# Designing a nanobody against a DUF421 domain-containing protein

The target is a DUF421 domain-containing protein from a Clostridiaceae bacterium.

Target sequence: MNLERDVDRWVLQELVTYYFGLGSENMEFNVSTDHCGNLTIHASGKIPFIDELPLDELRRSLNNGRAAEVELYYGQLAEVQQGEVNLQLLGDLIDWGKVTIANDVLYISVFRNNNL

Starting nanobody, numbered sequentially along the chain: EVQLVESGGGVVQPGGSLRLSCAASGSTLGLVLMAWYRQAPGKQRELVALIYSDGLTHSADSVKGRFTISRVNAKDTVYLQMNSLRPEDTALYYCYMDTMRGGIDREYWGQGTLVTVSS

All structures and binding outcomes here are computed predictions rather than measurements.

## CDR3 and the target's Lys98

If the binder's CDR3 loop carries aspartate 98 to glycine and arginine 101 to valine, does predicted binding get stronger? Yes, and this variant replaces the starting design as the current lead. The binder gives up a salt bridge from Asp98 to the target's Lys98, which glycine only grazes, while position 101 has no lasting contact before or after.

Elsewhere, the binder's Met100 now rests against that lysine, its Asp105 pairs with the target's Arg59, and its Leu47 backbone hydrogen-bonds to the target's Asn103. Contacts from binder Tyr52 to target Ser109 and binder Asp61 to target Lys46 disappear. Glycine may let the loop settle more comfortably, though either substitution could be responsible.

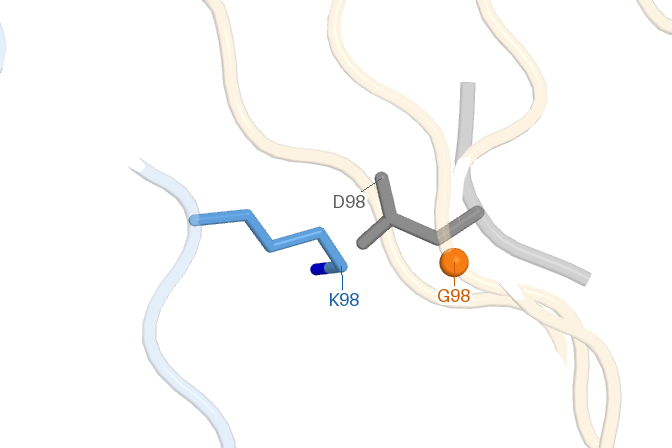
Aspartate 98 to glycine is shown beside the target's Lys98, with the old side chain in gray, the new one in orange and target residues in blue. Each close-up shows one of several predicted models, with close polar atoms joined by dashes; the description keeps to bonds found in a majority of the models.

Do methionine 100 to asparagine and arginine 106 to tyrosine leave predicted binding better or worse? Much worse. The binder's Met100 lies against the target's Trp96 and Lys98. Asparagine still touches the tryptophan and hydrogen-bonds to the target's Asn63, but leaves the lysine, and the binder's Leu47 loses its backbone hydrogen bond. Position 106 only skims the lysine with either residue. A polar amide is probably a poor partner for an aromatic ring and a lysine's hydrocarbon stem.

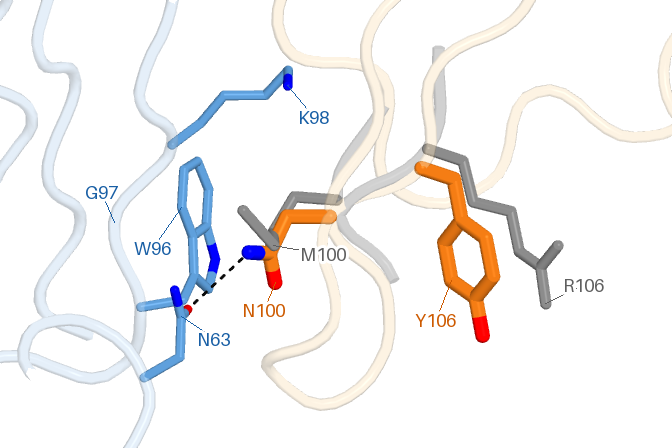
Methionine 100 to asparagine and arginine 106 to tyrosine are shown with the target's Asn63, Trp96, Gly97 and Lys98.

Do serine 53 to threonine, methionine 100 to valine and valine 101 to proline strengthen modelled binding? No, it stays about the same, and the lead is unchanged. Valine preserves the nonpolar contact with the target's Trp96 and Lys98, while binder positions 53 and 101 never engage steadily. The binder's Tyr96 now meets the target's Thr100, and its Asp105 lies against the target's Arg59 and hydrogen-bonds to the backbone of target Val99. Losing the binder's Leu47 hydrogen bond may offset these gains.

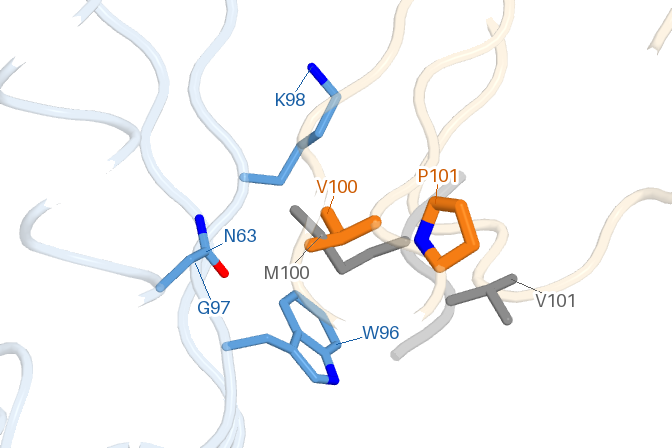
Methionine 100 to valine and valine 101 to proline are shown with the target's Asn63, Trp96, Gly97 and Lys98.

## CDR2 and CDR3 along the target's strands

With leucine 50 to serine and methionine 100 to phenylalanine, would predicted binding suffer? Yes, severely. In the current lead, Leu50 of CDR2 sits against the target's Tyr107, and Met100 covers the target's Trp96 and Lys98. The variant has no reliable placement on the target, so its contacts cannot be read. Serine may offer too little nonpolar surface, or the rigid phenyl ring may not fit.

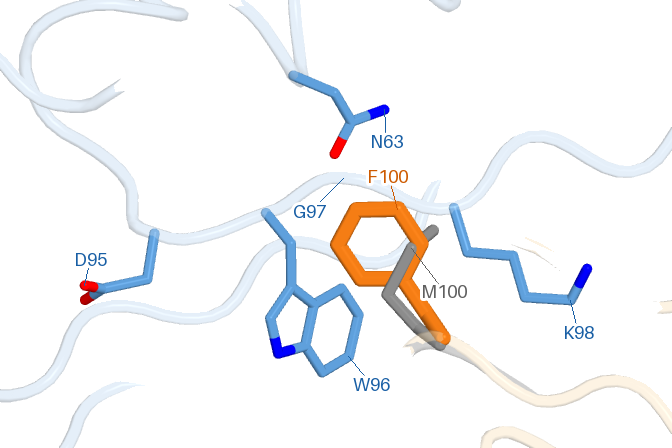
Methionine 100 to phenylalanine, with the variant laid onto the earlier design's pose, is shown near the target's Asn63, Trp96 and Lys98.

Is modelled binding compromised by leucine 56 to arginine, histidine 58 to phenylalanine, aspartate 105 to histidine and arginine 106 to asparagine? Yes, badly, and no dependable complex emerges. In the lead, Leu56 touches the target's Asn30 and His42, His58 touches the target's Tyr107, and Asp105 pairs with the target's Arg59 and Lys98. The binder's Arg106 contributes little contact. Removing an acid that faces positive charges is a plausible cause, but so is disturbing CDR2.

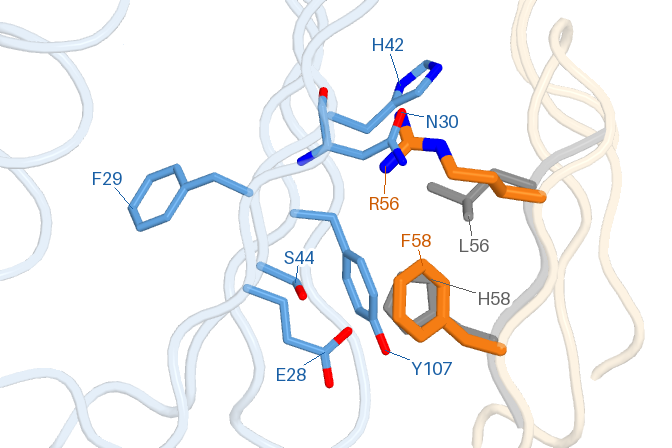
Histidine 58 to phenylalanine and leucine 56 to arginine, with the variant laid onto the earlier design's pose, are shown near the target's Asn30, His42 and Tyr107.

## Around the target's Arg59, Lys98 and Tyr107

If the binder carries serine 53 to threonine, methionine 100 to valine and glutamate 107 to aspartate, is it expected to bind more strongly? Yes, and all three pass into the new lead. The binder's Glu107 only brushes the target's Arg59 and Lys98, whereas the shorter Asp107 forms salt bridges with them. Its Val100 keeps the nonpolar contact, Thr53 stays clear, and the extra contacts from its Tyr96 and Asp105 return.

Aspartate probably places its charge better. However, the earlier variant with Thr53 and Val100 also carried Pro101, so that comparison does not isolate Asp107.

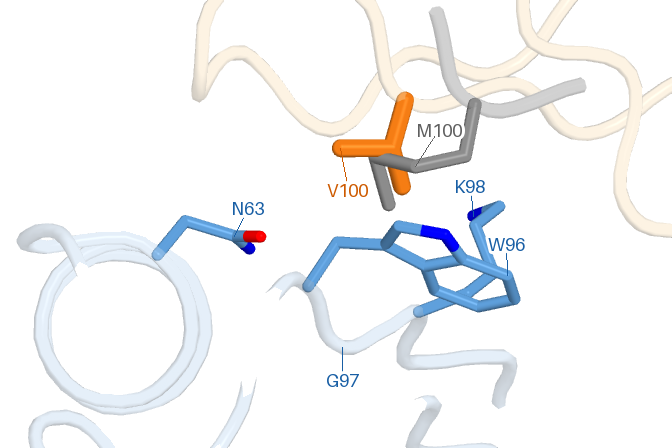
Methionine 100 to valine is shown with the target's Asn63, Trp96, Gly97 and Lys98.

Do leucine 29 to glutamate, leucine 31 to isoleucine, tyrosine 96 to glutamine and glycine 102 to arginine leave the binder better or worse in the prediction? Better, and this variant becomes the current lead. The binder's Tyr96 hydrogen-bonds to the target's Lys98 and touches the target's Thr100, and glutamine keeps neither interaction. The two CDR1 positions and position 102 of CDR3 have no persistent target contact before or after. The contacts do not explain the gain.

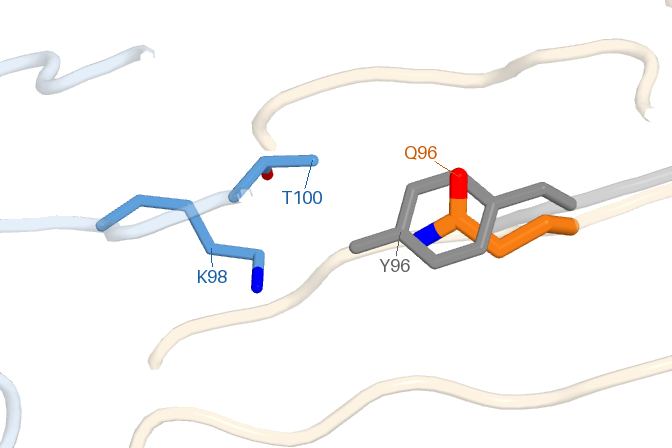
Tyrosine 96 to glutamine is shown with the target's Lys98 and Thr100.

Do leucine 50 to lysine and aspartate 107 to glutamate strengthen predicted binding? No, it weakens. The binder's Lys50 still lies against the target's Tyr107, and its Glu107 keeps the salt bridges to the target's Arg59 and Lys98. With the partners unchanged, the cause is uncertain. Lysine may bring a charge where leucine's nonpolar surface fits better, or the longer acid may pair less comfortably.

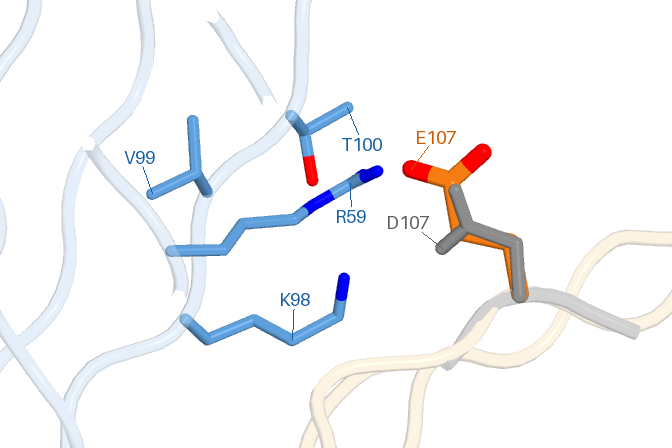
Aspartate 107 to glutamate is shown with the target's Arg59, Lys98, Val99 and Thr100.

Would modelled binding suffer from leucine 50 to isoleucine, leucine 56 to valine, threonine 99 to serine and valine 100 to serine? Yes, by a wide margin. The new CDR2 residues keep their partners, and binder position 99 still only grazes the target's Lys98. The binder's Ser100 touches the target's Trp96 and hydrogen-bonds to the target's Asn63 and Gly97 backbone, but no longer covers the lysine.

The binder's His58 gains a hydrogen bond to the target's Tyr107, while its Leu47 loses the one to the target's Asn103. As with asparagine at 100, new hydrogen bonds seem a poor trade for nonpolar contact, although the other substitutions may contribute.

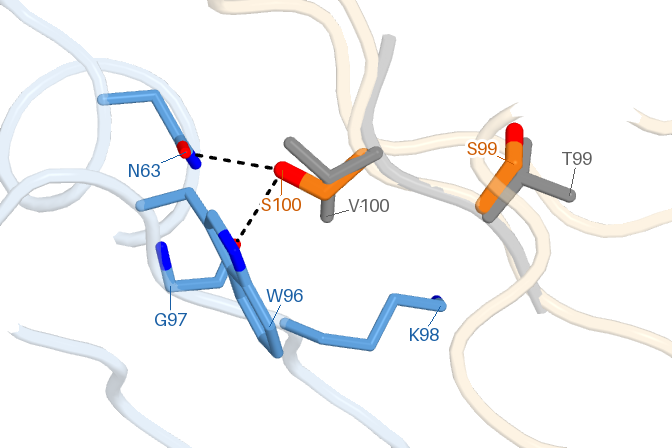
Valine 100 to serine and threonine 99 to serine are shown with the target's Asn63, Trp96, Gly97 and Lys98.

Do valine 100 to threonine and aspartate 107 to asparagine compromise predicted binding? Yes, it falls below the lead's. Both substitutions roughly preserve shape while changing chemistry. The binder's Thr100 still touches the target's Trp96 and Lys98, but has a hydroxyl in place of a methyl group. Its neutral Asn107 trades salt bridges with the target's Arg59 and Lys98 for a hydrogen bond to the lysine. Lost charge pairing is a likely cost, and added polarity at 100 may be another.

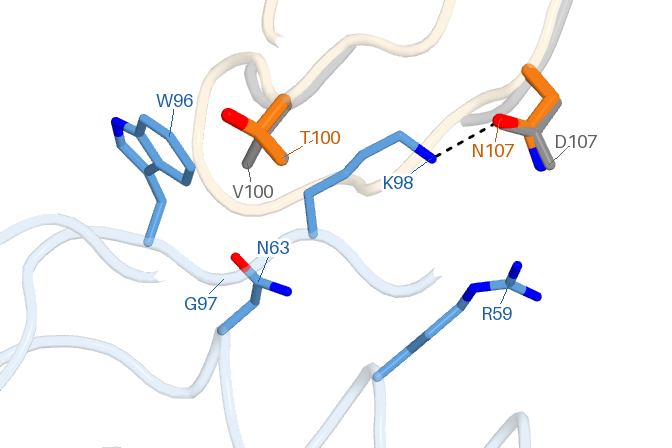
Valine 100 to threonine and aspartate 107 to asparagine are shown with the target's Arg59, Asn63, Trp96, Gly97 and Lys98.

## Between the target's His42 and Arg59

If the binder carries aspartate 54 to asparagine and aspartate 105 to isoleucine, does predicted binding get stronger? No, it weakens greatly, and no trustworthy pose is found. In the lead, Asp54 rests against the target's His42 and hydrogen-bonds to it. The lead's Asp105 forms salt bridges with the target's Arg59 and Lys98 and a hydrogen bond to the target's Val99 backbone. Asparagine could still hydrogen-bond, but an isoleucine side chain can make none of these polar interactions, so position 105 is the likelier cause.

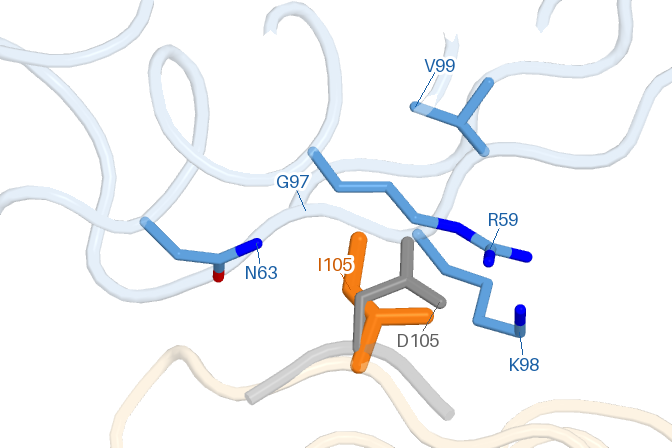
Aspartate 105 to isoleucine, with the variant laid onto the earlier design's pose, is shown near the target's Arg59, Lys98 and Val99.

Is computed binding better or worse with aspartate 54 to histidine, leucine 56 to glutamine, glycine 98 to glutamate and aspartate 105 to glutamine? Far worse, again without a credible pose. The CDR2 substitutions alter residues that meet the target's His42, while the binder's Gln105 lacks the charge that paired with the target's Arg59 and Lys98. A new acid at binder position 98, where glycine scarcely touched the target, does not rescue the combination.

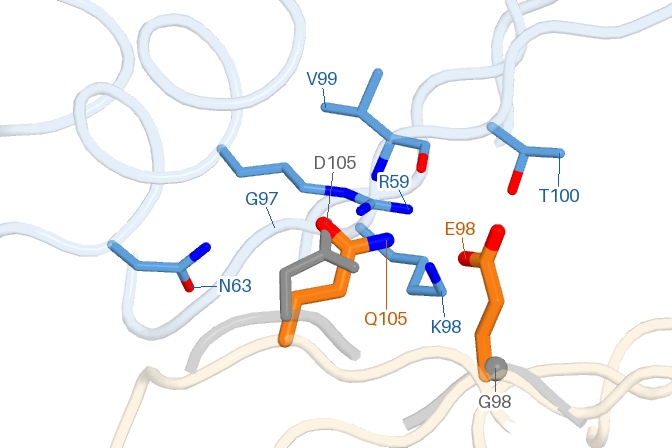
Aspartate 105 to glutamine and glycine 98 to glutamate, with the variant laid onto the earlier design's pose, are shown near the target's Arg59, Lys98 and Val99.

Do leucine 50 to valine, glycine 98 to aspartate and aspartate 105 to tryptophan strengthen modelled binding? No, it drops sharply, and the binder sits differently on the target. Its Val50 loses the target's Tyr107, while its Asp98 forms a salt bridge with the target's Lys98. The binder's Trp105 gives up the aspartate's polar interactions and spreads across the target's His42, Lys98, Tyr107, Ile108 and Ser109. This broad contact apparently cannot replace the lead's arrangement.

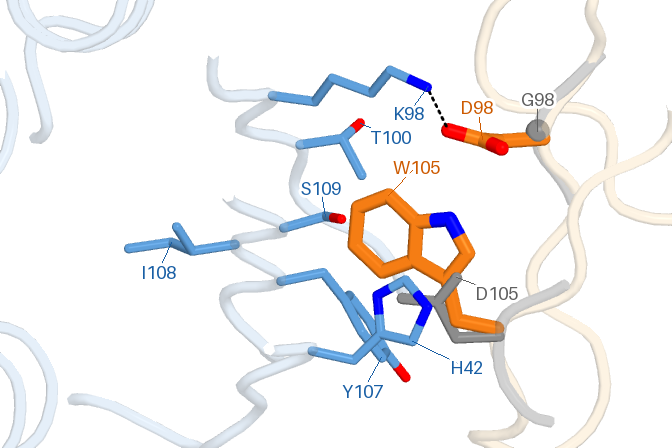
Aspartate 105 to tryptophan and glycine 98 to aspartate, with the old binder laid onto the new pose, are shown near the target's His42, Lys98, Tyr107 and Ser109.

## CDR3 beside the target's Asn63 and Trp96

With valine 100 to arginine and glycine 103 to tyrosine, would predicted binding suffer? Yes, heavily. The binder's Arg100 keeps contact with the target's Trp96 but leaves Lys98, instead touching and hydrogen-bonding to the target's Asn63. A positive side chain is probably unwelcome so near the lysine. The binder's Tyr103 adds bulk yet only skims the target's Asn63 and Gly65, much as glycine skimmed Asn63.

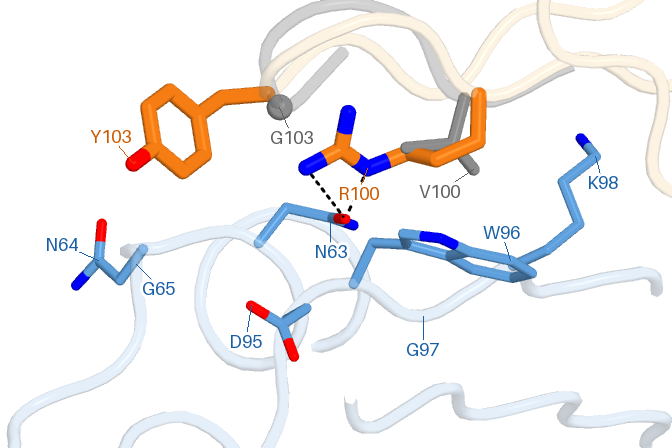
Valine 100 to arginine and glycine 103 to tyrosine are shown with the target's Asn63, Gly65, Trp96 and Lys98.

Do valine 101 to proline and glycine 103 to leucine compromise expected binding? Yes, it is weaker than the lead's. Binder position 101 stays out of steady contact, Leu103 settles against the target's Asn63 and Trp96, and the binder's Tyr52 regains a hydrogen bond to the target's Ser109. These added contacts do not explain a decline. Introducing proline and removing glycine both restrict the backbone, which may strain CDR3.

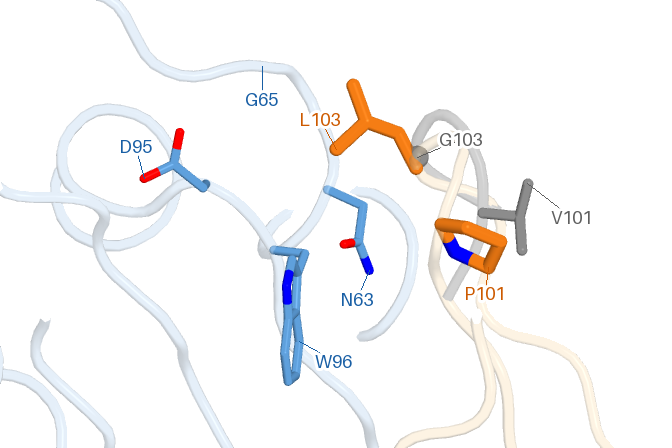
Glycine 103 to leucine and valine 101 to proline are shown with the target's Asn63, Gly65, Asp95 and Trp96.

If the binder returns to two starting residues, through glycine 98 to aspartate and valine 100 to methionine, does predicted binding get stronger? No, it becomes much weaker. Methionine covers the target's Trp96 and Lys98 as valine does. The binder's Asp98 touches that lysine and hydrogen-bonds to the target's Thr100, without forming a salt bridge. Packing is lost between binder Tyr37 and target Ala102, binder Asp54 and target His42, and binder Asp105 and target Arg59. Since an earlier lead accommodated Met100, the aspartate is the likelier cause, perhaps by shifting how the binder sits.

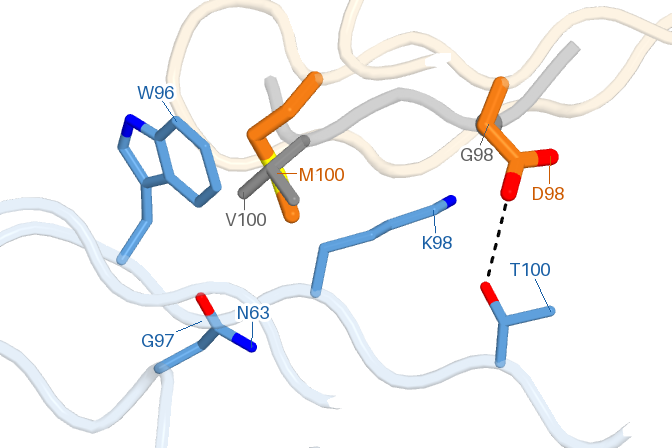
Valine 100 to methionine and glycine 98 to aspartate are shown with the target's Trp96, Lys98 and Thr100.

## What the predictions favor against this target

The best design is the lead that introduced Glu29, Ile31, Gln96 and Arg102, on top of Thr53, Gly98, Val100, Val101 and Asp107. It is predicted to bind far better than the starting nanobody, with a confidently modelled interface.

Best design: EVQLVESGGGVVQPGGSLRLSCAASGSTEGIVLMAWYRQAPGKQRELVALIYTDGLTHSADSVKGRFTISRVNAKDTVYLQMNSLRPEDTALYYCQMGTVVRGIDRDYWGQGTLVTVSS

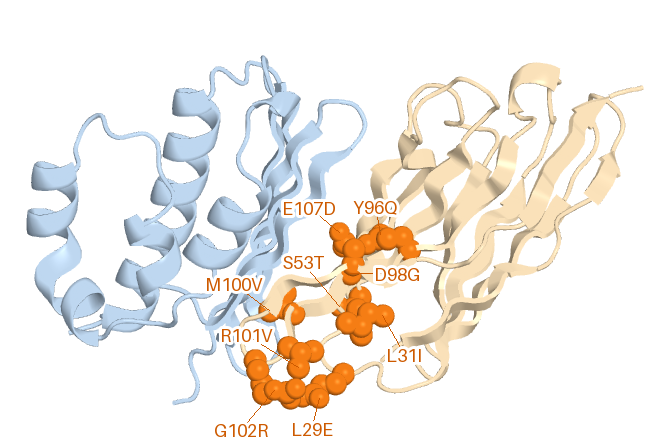
The whole final complex is shown with the target in pale blue, the binder in pale orange and the side chains that differ from the start as orange spheres.

The predictions favor aspartates at binder positions 105 and 107, facing the target's Arg59 and Lys98. They also favor a modest nonpolar side chain at binder position 100, valine in the best design, against the target's Trp96 and Lys98. The binder's Val32 shares that patch, and its Leu33 also touches the lysine.

Along the target's strands, the favored binder keeps Leu50 and His58 against the target's Tyr107, with Tyr52, Asp54 and Leu56 around the target's His42. In the binder's framework, Tyr37 and Leu47 meet the target's Ala102, and Leu47 also touches the target's Tyr107 and hydrogen-bonds through its backbone to the target's Asn103.

Because the substitutions came in groups, these preferences are inferences. The predictions argue against replacing the binder's Asp105 or Leu50, removing the charge at 107, or putting a polar, charged or aromatic residue at 100. They also favor glycine at binder positions 98 and 103, so avoid an acid at the first and bulk at the second, even when either adds contacts.